# Side-chain changes in a nanobody against an HTH iclR-type domain-containing protein

The target was a bacterial HTH iclR-type domain-containing protein.

Target sequence: MSNGCVTPDGRLSDRALMLLKLLKERGKLTDTDIAELTQRPLFQVRSSLRELTNAGFLKQDGNYYLLTEKAEEAILQT

Starting nanobody, numbered sequentially along the chain: EVQLVESGGGLVQAGGSLRLFCAASGFTFRIWSMAWLRQAPGKRREWVATIKYDGETKYADSVKDRFTISRDNAKNTVSLQMNSLKPEDTAIYFCARLKFIEDPLDEEGYSYWGQGTQVTVSS

Modelled complex:
């Protein structure tokens, strides 16, 4: 139901966690590859990536998105 | 639009070999992991082999060291080389595309399936 990637208690939503796990598996991916792999509209993927980047879970290297250490730790807590 | 088309099945004597092919279209093949599964008459569909987007392979114990899965990203194909065939390898073989977060043993872990190709191994 929530469109947000982070719940009010600071935890990642299930969808956000799935996106982080995808990036952990792949190392780095573009927004278009993520949209295809997750079967989500590109505009929704871009919104999620922006939110997760702003929250410190992702960083960019050119067109690629990568996990930060914060994201790696968040995956381990689940 | 997504299509997976298997070919190469047939009748072969025990101890023989066959090579299966899967032609893929309608998606960005290089970023998806692919698998072969099989289904014998009256039995559940069983996982045979997976080849990941990066080329890493895994095999069911029953086919390990006899079967080799490979992919060609330039031709958008997955292949299954089957050596030392046994009558228990008789089945319809299916090419499948994995979801990005998937267990290859879970039928719900695949997003598309081909129609299958029959392999019959006579004793």
């Amino acid at each position: 139901m929530s469109n947000g990637c982070v719940t009010p208690d600071g935890r990642l939503s299930d969808r956000a966690l799935m996106l982080l796990k995808l990036l952990k598996e792949r190392g780095k991916l573009t927004d278009t590859d993520i949209a295809e792999l997750t079967q989500r509209p590109l505009f929704q993927v871009r919104s999620s990536l922006r939110e997760l980047t702003n929250a410190g879970f992702l960083k960019q290297d050119g067109n690629y998105y990568l996990l930060t250490e914060k994201a790696e730790e968040a995956i381990l807590q689940t | 639009e997504v299509q997976l088309v298997e070919s190469g099945g047939g009748l072969v004597q025990a101890g023989g070999s066959l090579r299966l092919f899967c032609a893929a279209s309608g998606f960005t093949f290089r970023i998806w992991s692919m698998a072969w599964l099989r289904q014998a008459p009256g039995k559940r569909r069983e996982w045979v082999a997976t080849i990941k987007y990066d080329g890493e392979t895994k095999y069911a114990d029953s086919v390990k060291d006899r079967f080799t899965i490979s992919r060609d990203n330039a031709k958008n194909t997955v292949s299954l080389q089957m050596n030392s065939l046994k009558p228990e390898d008789t089945a319809i073989y299916f090419c499948a595309r994995l979801k990005f977060i998937e267990d290859p043993l879970d039928e719900e872990g695949y997003s598309y399936w081909g129609q299958g190709t029959q392999v019959t191994v006579s004793s």

All structures and outcomes described here were predicted computationally, and none has been tested by experiment.

## Aromatic residues of CDR2 and CDR1

The first step, Y53->D, replaced a CDR2 tyrosine that hydrogen-bonded to target E25 and lay against target R26. Predicted binding was reduced, and the starting design remained the incumbent, the best design so far. The aspartate formed a salt bridge with R26 but lost E25, while binder F100 lost contact with target L37. The charge pair apparently could not make up for the missing ring.

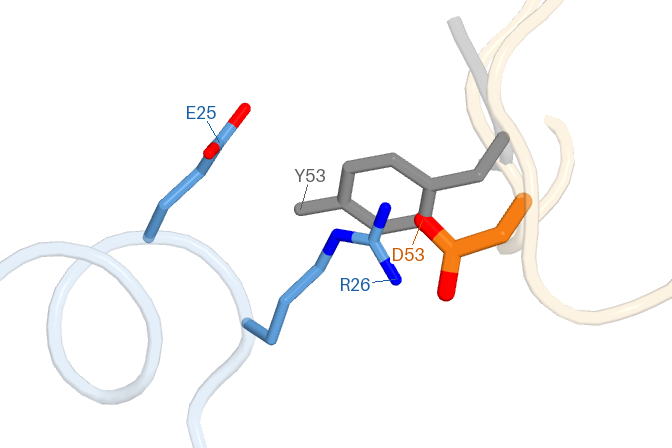
Y53->D beside target E25 and R26, with the old side chain in gray, the new one in orange and target residues in blue. Only one of the repeated predictions is pictured each time, with dashes for its possible hydrogen bonds; a bond that most other predictions lack is treated as absent in the text.

In CDR1, W32->M exchanged a tryptophan that rested against target E36 and L37 and hydrogen-bonded to E36. The variant scored below the incumbent. Methionine touched both residues but made no hydrogen bond, suggesting that a flexible hydrophobic chain was an incomplete substitute for the rigid indole.

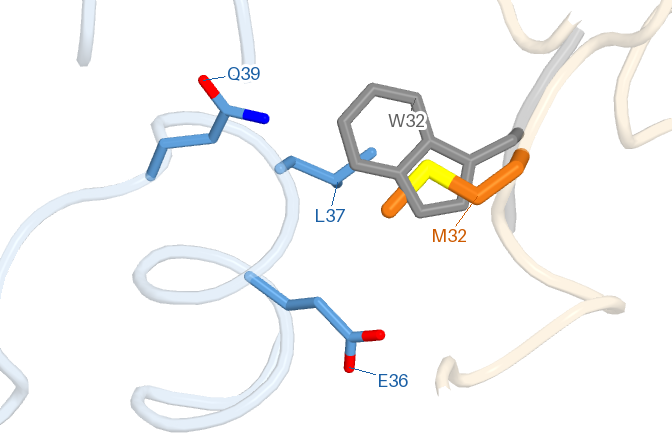
W32->M beside target E36, L37 and Q39.

## The CDR3 loop and its base

I101->L altered a CDR3 isoleucine whose contact was with target M18. Predicted binding was improved, and the variant became the incumbent. Leucine retained M18 and also reached target K21. Moving the branch farther from the backbone probably let the same hydrophobic volume fit this helix better.

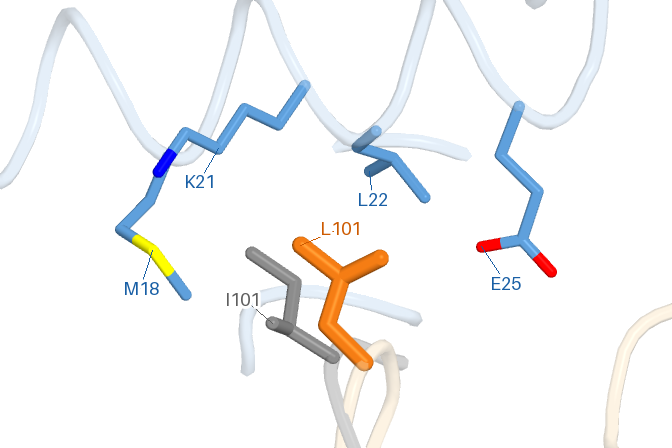
I101->L with target M18, K21, L22 and E25.

At the base of the loop, R97->H replaced an arginine that only grazed target Q39. The change was predicted to be damaging and was dropped. Histidine made no consistent contact with the target, although losing so marginal an interaction hardly explained the result.

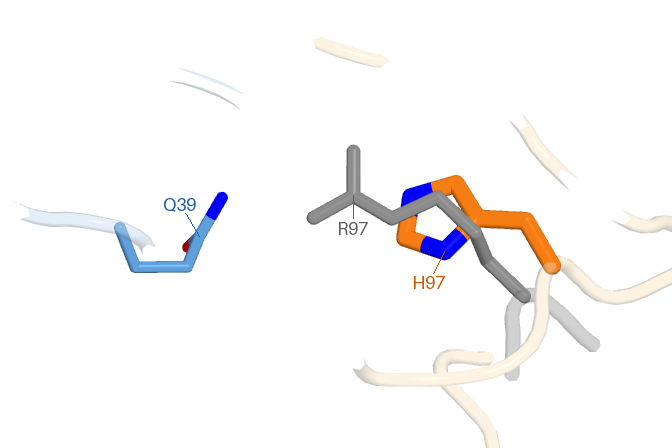
R97->H near target Q39.

## CDR1 and CDR2 against the target helices

Y53->D was then applied to the design carrying L101, where the tyrosine lay against target E25 and R26 and hydrogen-bonded to the E25 backbone. It again scored below the incumbent. Aspartate paired with R26 as before and gave up E25, consistent with a site that favored a broad ring over a short, charged group.

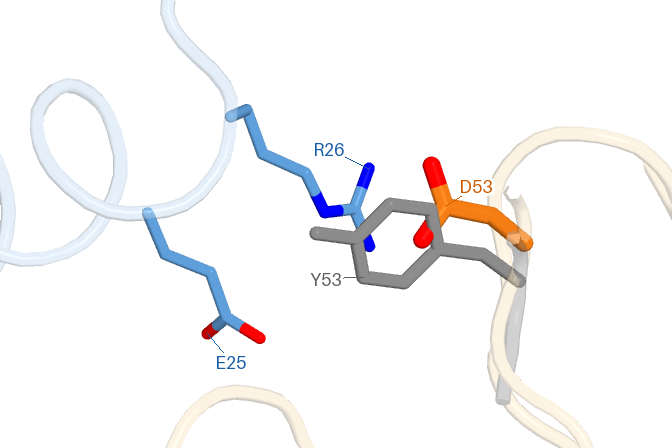
Y53->D in the design carrying L101, with target E25 and R26.

W32->Y put a different aromatic residue in place of the indole that hydrogen-bonded to target E36 and covered E36 and L37. Predicted binding was sharply reduced, so tryptophan stayed. Tyrosine nevertheless touched both residues and hydrogen-bonded to the side chain and backbone of E36. These contacts did not account for the loss, which may have reflected a need for the indole's particular size and shape.

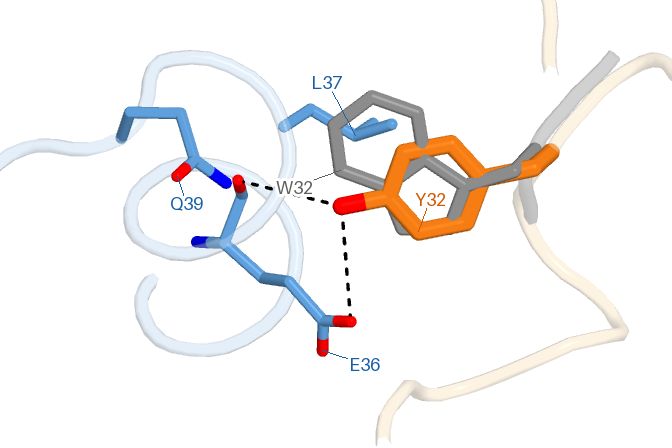
W32->Y with target E36, L37 and Q39.

The neighboring change, I31->N, replaced an isoleucine that nestled among target D33, E36 and L37 and hydrogen-bonded through its backbone to target R26. This variant scored far below the incumbent. Asparagine preserved the backbone bond and the L37 contact, and added a hydrogen bond to D33, but lost the close fit against D33 and E36. Despite its acidic residues, this patch seemed to favor a nonpolar partner, perhaps because a buried amide must shed water.

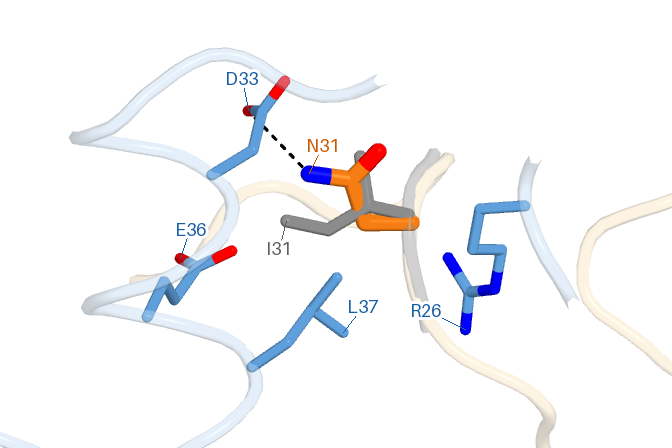
I31->N among target R26, D33, E36 and L37.

Y53->F removed the hydroxyl from the tyrosine that bonded to the backbone of target E25 and leaned on E25 and R26. Predicted binding was essentially unchanged, and the incumbent was retained. Phenylalanine contacted both residues without the hydrogen bond, implying that the ring supplied most of this position's contribution.

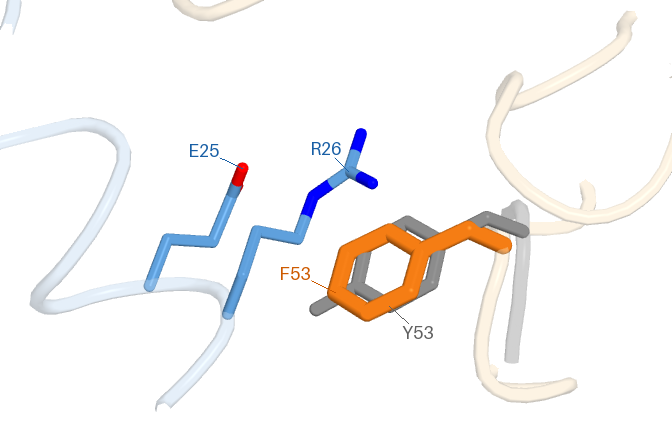
Y53->F beside target E25 and R26.

## The two ends of CDR3

S111->D introduced a negative charge at a CDR3 serine that had no persistent contact with the target. The variant scored above the incumbent and replaced it. Aspartate made no persistent contact either, so the interface offered no direct explanation. An effect on loop conformation or longer-range electrostatics was possible.

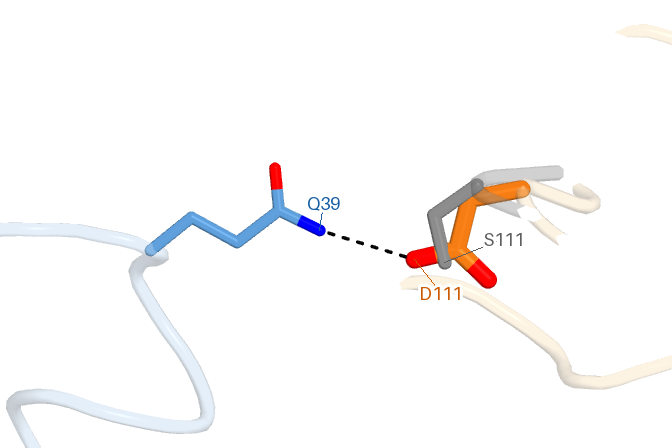
S111->D shown with target Q39.

R97->L placed a hydrophobic residue where arginine had brushed target Q39. It was predicted to be strongly damaging and was discarded. Like histidine, leucine formed no lasting target contact. The two results suggested that the arginine mattered indirectly, perhaps by supporting the shape of CDR3.

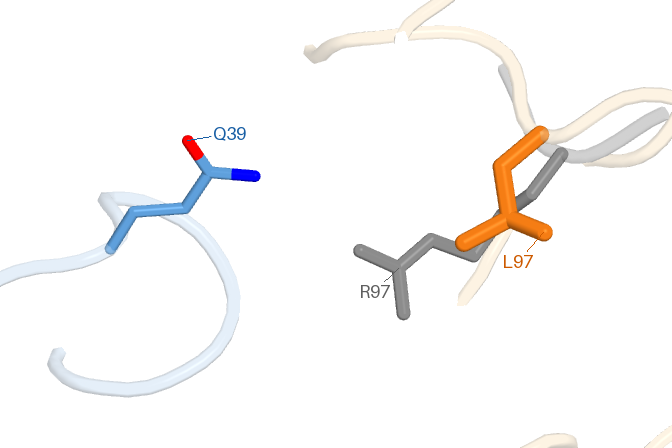
R97->L near target Q39.

## CDR1 around target E36

T28->A shortened a threonine that hydrogen-bonded to target E36 through both its backbone and its side chain. Predicted binding was reduced, and threonine was kept. Alanine still touched E36 and maintained the backbone bond, making the lost bond from the hydroxyl the likely cost.

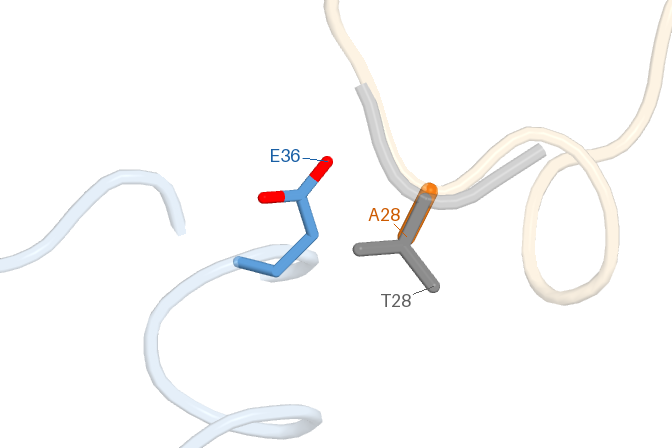
T28->A beside target E36.

With W32->R, a positively charged chain replaced the tryptophan that lay across target E36 and L37 and bonded to E36. The result scored far below the incumbent. The nanobody could not be placed reliably on the target, so no new contacts could be assigned. A charge opposite to that of E36 was apparently no substitute for the indole.

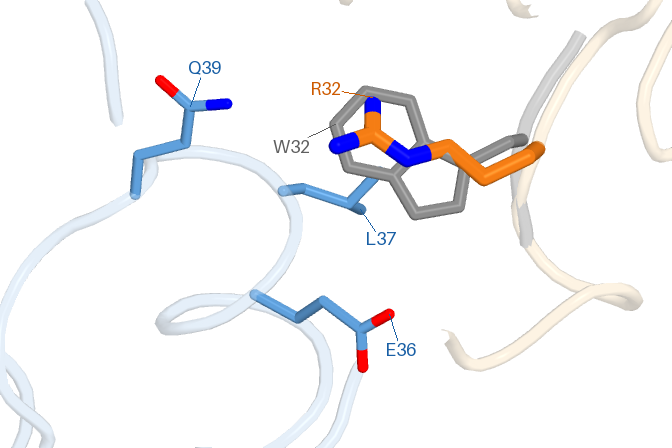
W32->R shown with target E36, L37 and Q39.

F27->L exchanged a phenylalanine that made only glancing contact with target E36. The change was predicted to be tolerated, with no clear gain, and was not carried forward. Leucine was equally peripheral to E36, while binder L101 lost its contact with target K21. Neither the ring nor that contact appeared essential in this setting.

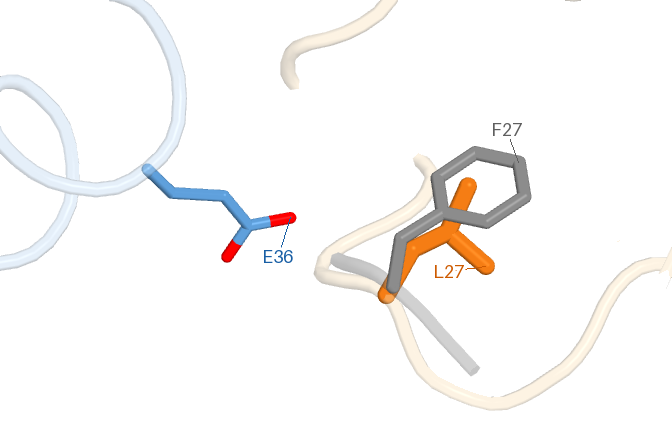
F27->L near target E36.

## CDR2 and CDR3 along the helix bearing target E25

Y53->F was repeated in the incumbent carrying L101 and D111, where the tyrosine bonded to the backbone of target E25 and rested on target R26. Predicted binding again stayed about level, and tyrosine remained. Phenylalanine lay against both residues, supporting the inference that the hydroxyl was dispensable.

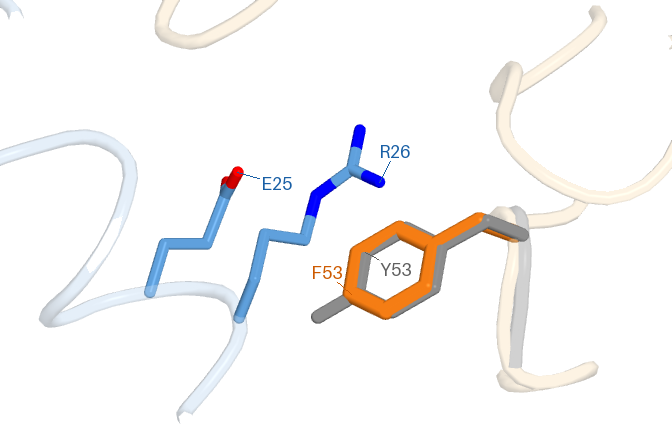
Y53->F in the design carrying L101 and D111, with target E25 and R26.

In CDR3, F100->P replaced a phenylalanine that spanned target M18, L22, L37 and T38. The change was predicted to be advantageous, giving a new incumbent. Proline kept only L37, but neighboring binder L101 gained contact with target L22. By restricting the backbone or freeing space, proline may have helped the leucine settle against the helix.

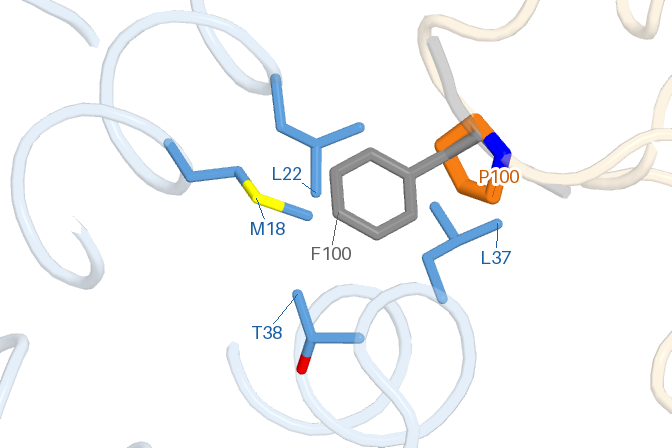
F100->P with target M18, L22, L37 and T38.

Y53->W enlarged the aromatic residue that rested on target R26 and bonded to the backbone of target E25. The variant scored about level with the incumbent and was not adopted. Tryptophan contacted both residues without the hydrogen bond, suggesting that this site accepted rings of different sizes.

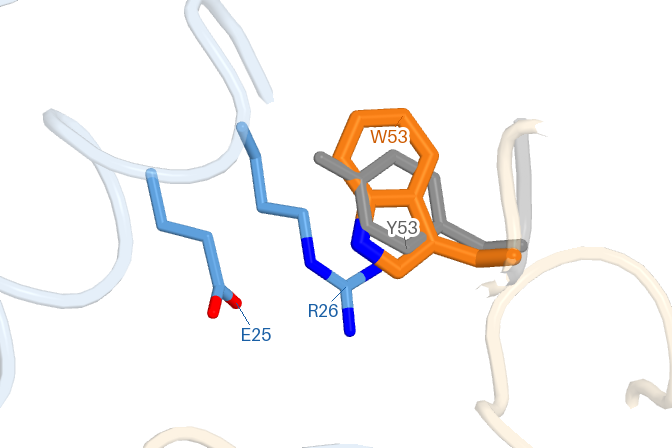
Y53->W beside target E25 and R26.

## The interface as a whole

The best design carried F100->P/I101->L/S111->D and scored far above the starting nanobody. In its confidently predicted interface, binder P100 touched target L37, and binder L101 lay against target K21, L22 and E25. Binder R30 formed a salt bridge with target D33, whereas the initial bridge between binder K52 and target E25 was no longer seen.

Final sequence: EVQLVESGGGLVQAGGSLRLFCAASGFTFRIWSMAWLRQAPGKRREWVATIKYDGETKYADSVKDRFTISRDNAKNTVSLQMNSLKPEDTAIYFCARLKPLEDPLDEEGYDYWGQGTQVTVSS

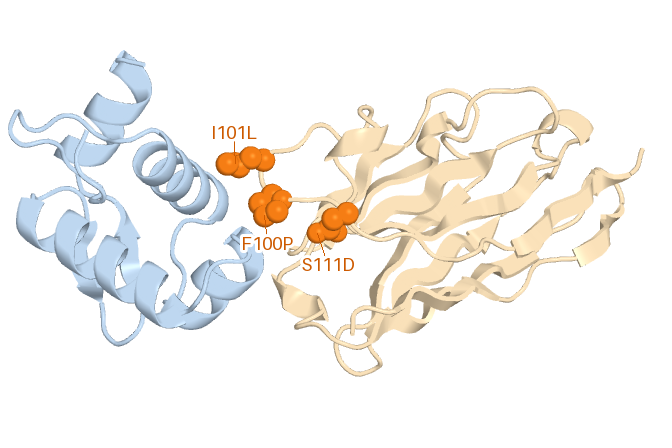
The final complex, with the target in pale blue, the binder in pale orange and the side chains changed by F100->P/I101->L/S111->D as orange spheres.

The predictions favored a binder whose CDR1 fitted closely against target D33, E36 and L37, with a hydrogen-bonding threonine at position 28, a nonpolar isoleucine at 31 and tryptophan specifically at 32. Opposite target E25 and R26, they favored an aromatic residue at binder position 53, where tyrosine, phenylalanine and tryptophan served about equally. In CDR3, they preferred proline at 100 and leucine at 101 against target L37 and L22, together with arginine at 97 and aspartate at 111, although these last two made little or no direct contact.

The changes to avoid in the binder were alanine at 28, asparagine at 31, methionine, tyrosine or arginine at 32, aspartate at 53, and histidine or leucine at 97. Although much of this target surface was charged, a new hydrogen bond or salt bridge at positions 31, 32 or 53 was not predicted to repay the loss of a well-fitting hydrophobic or aromatic side chain.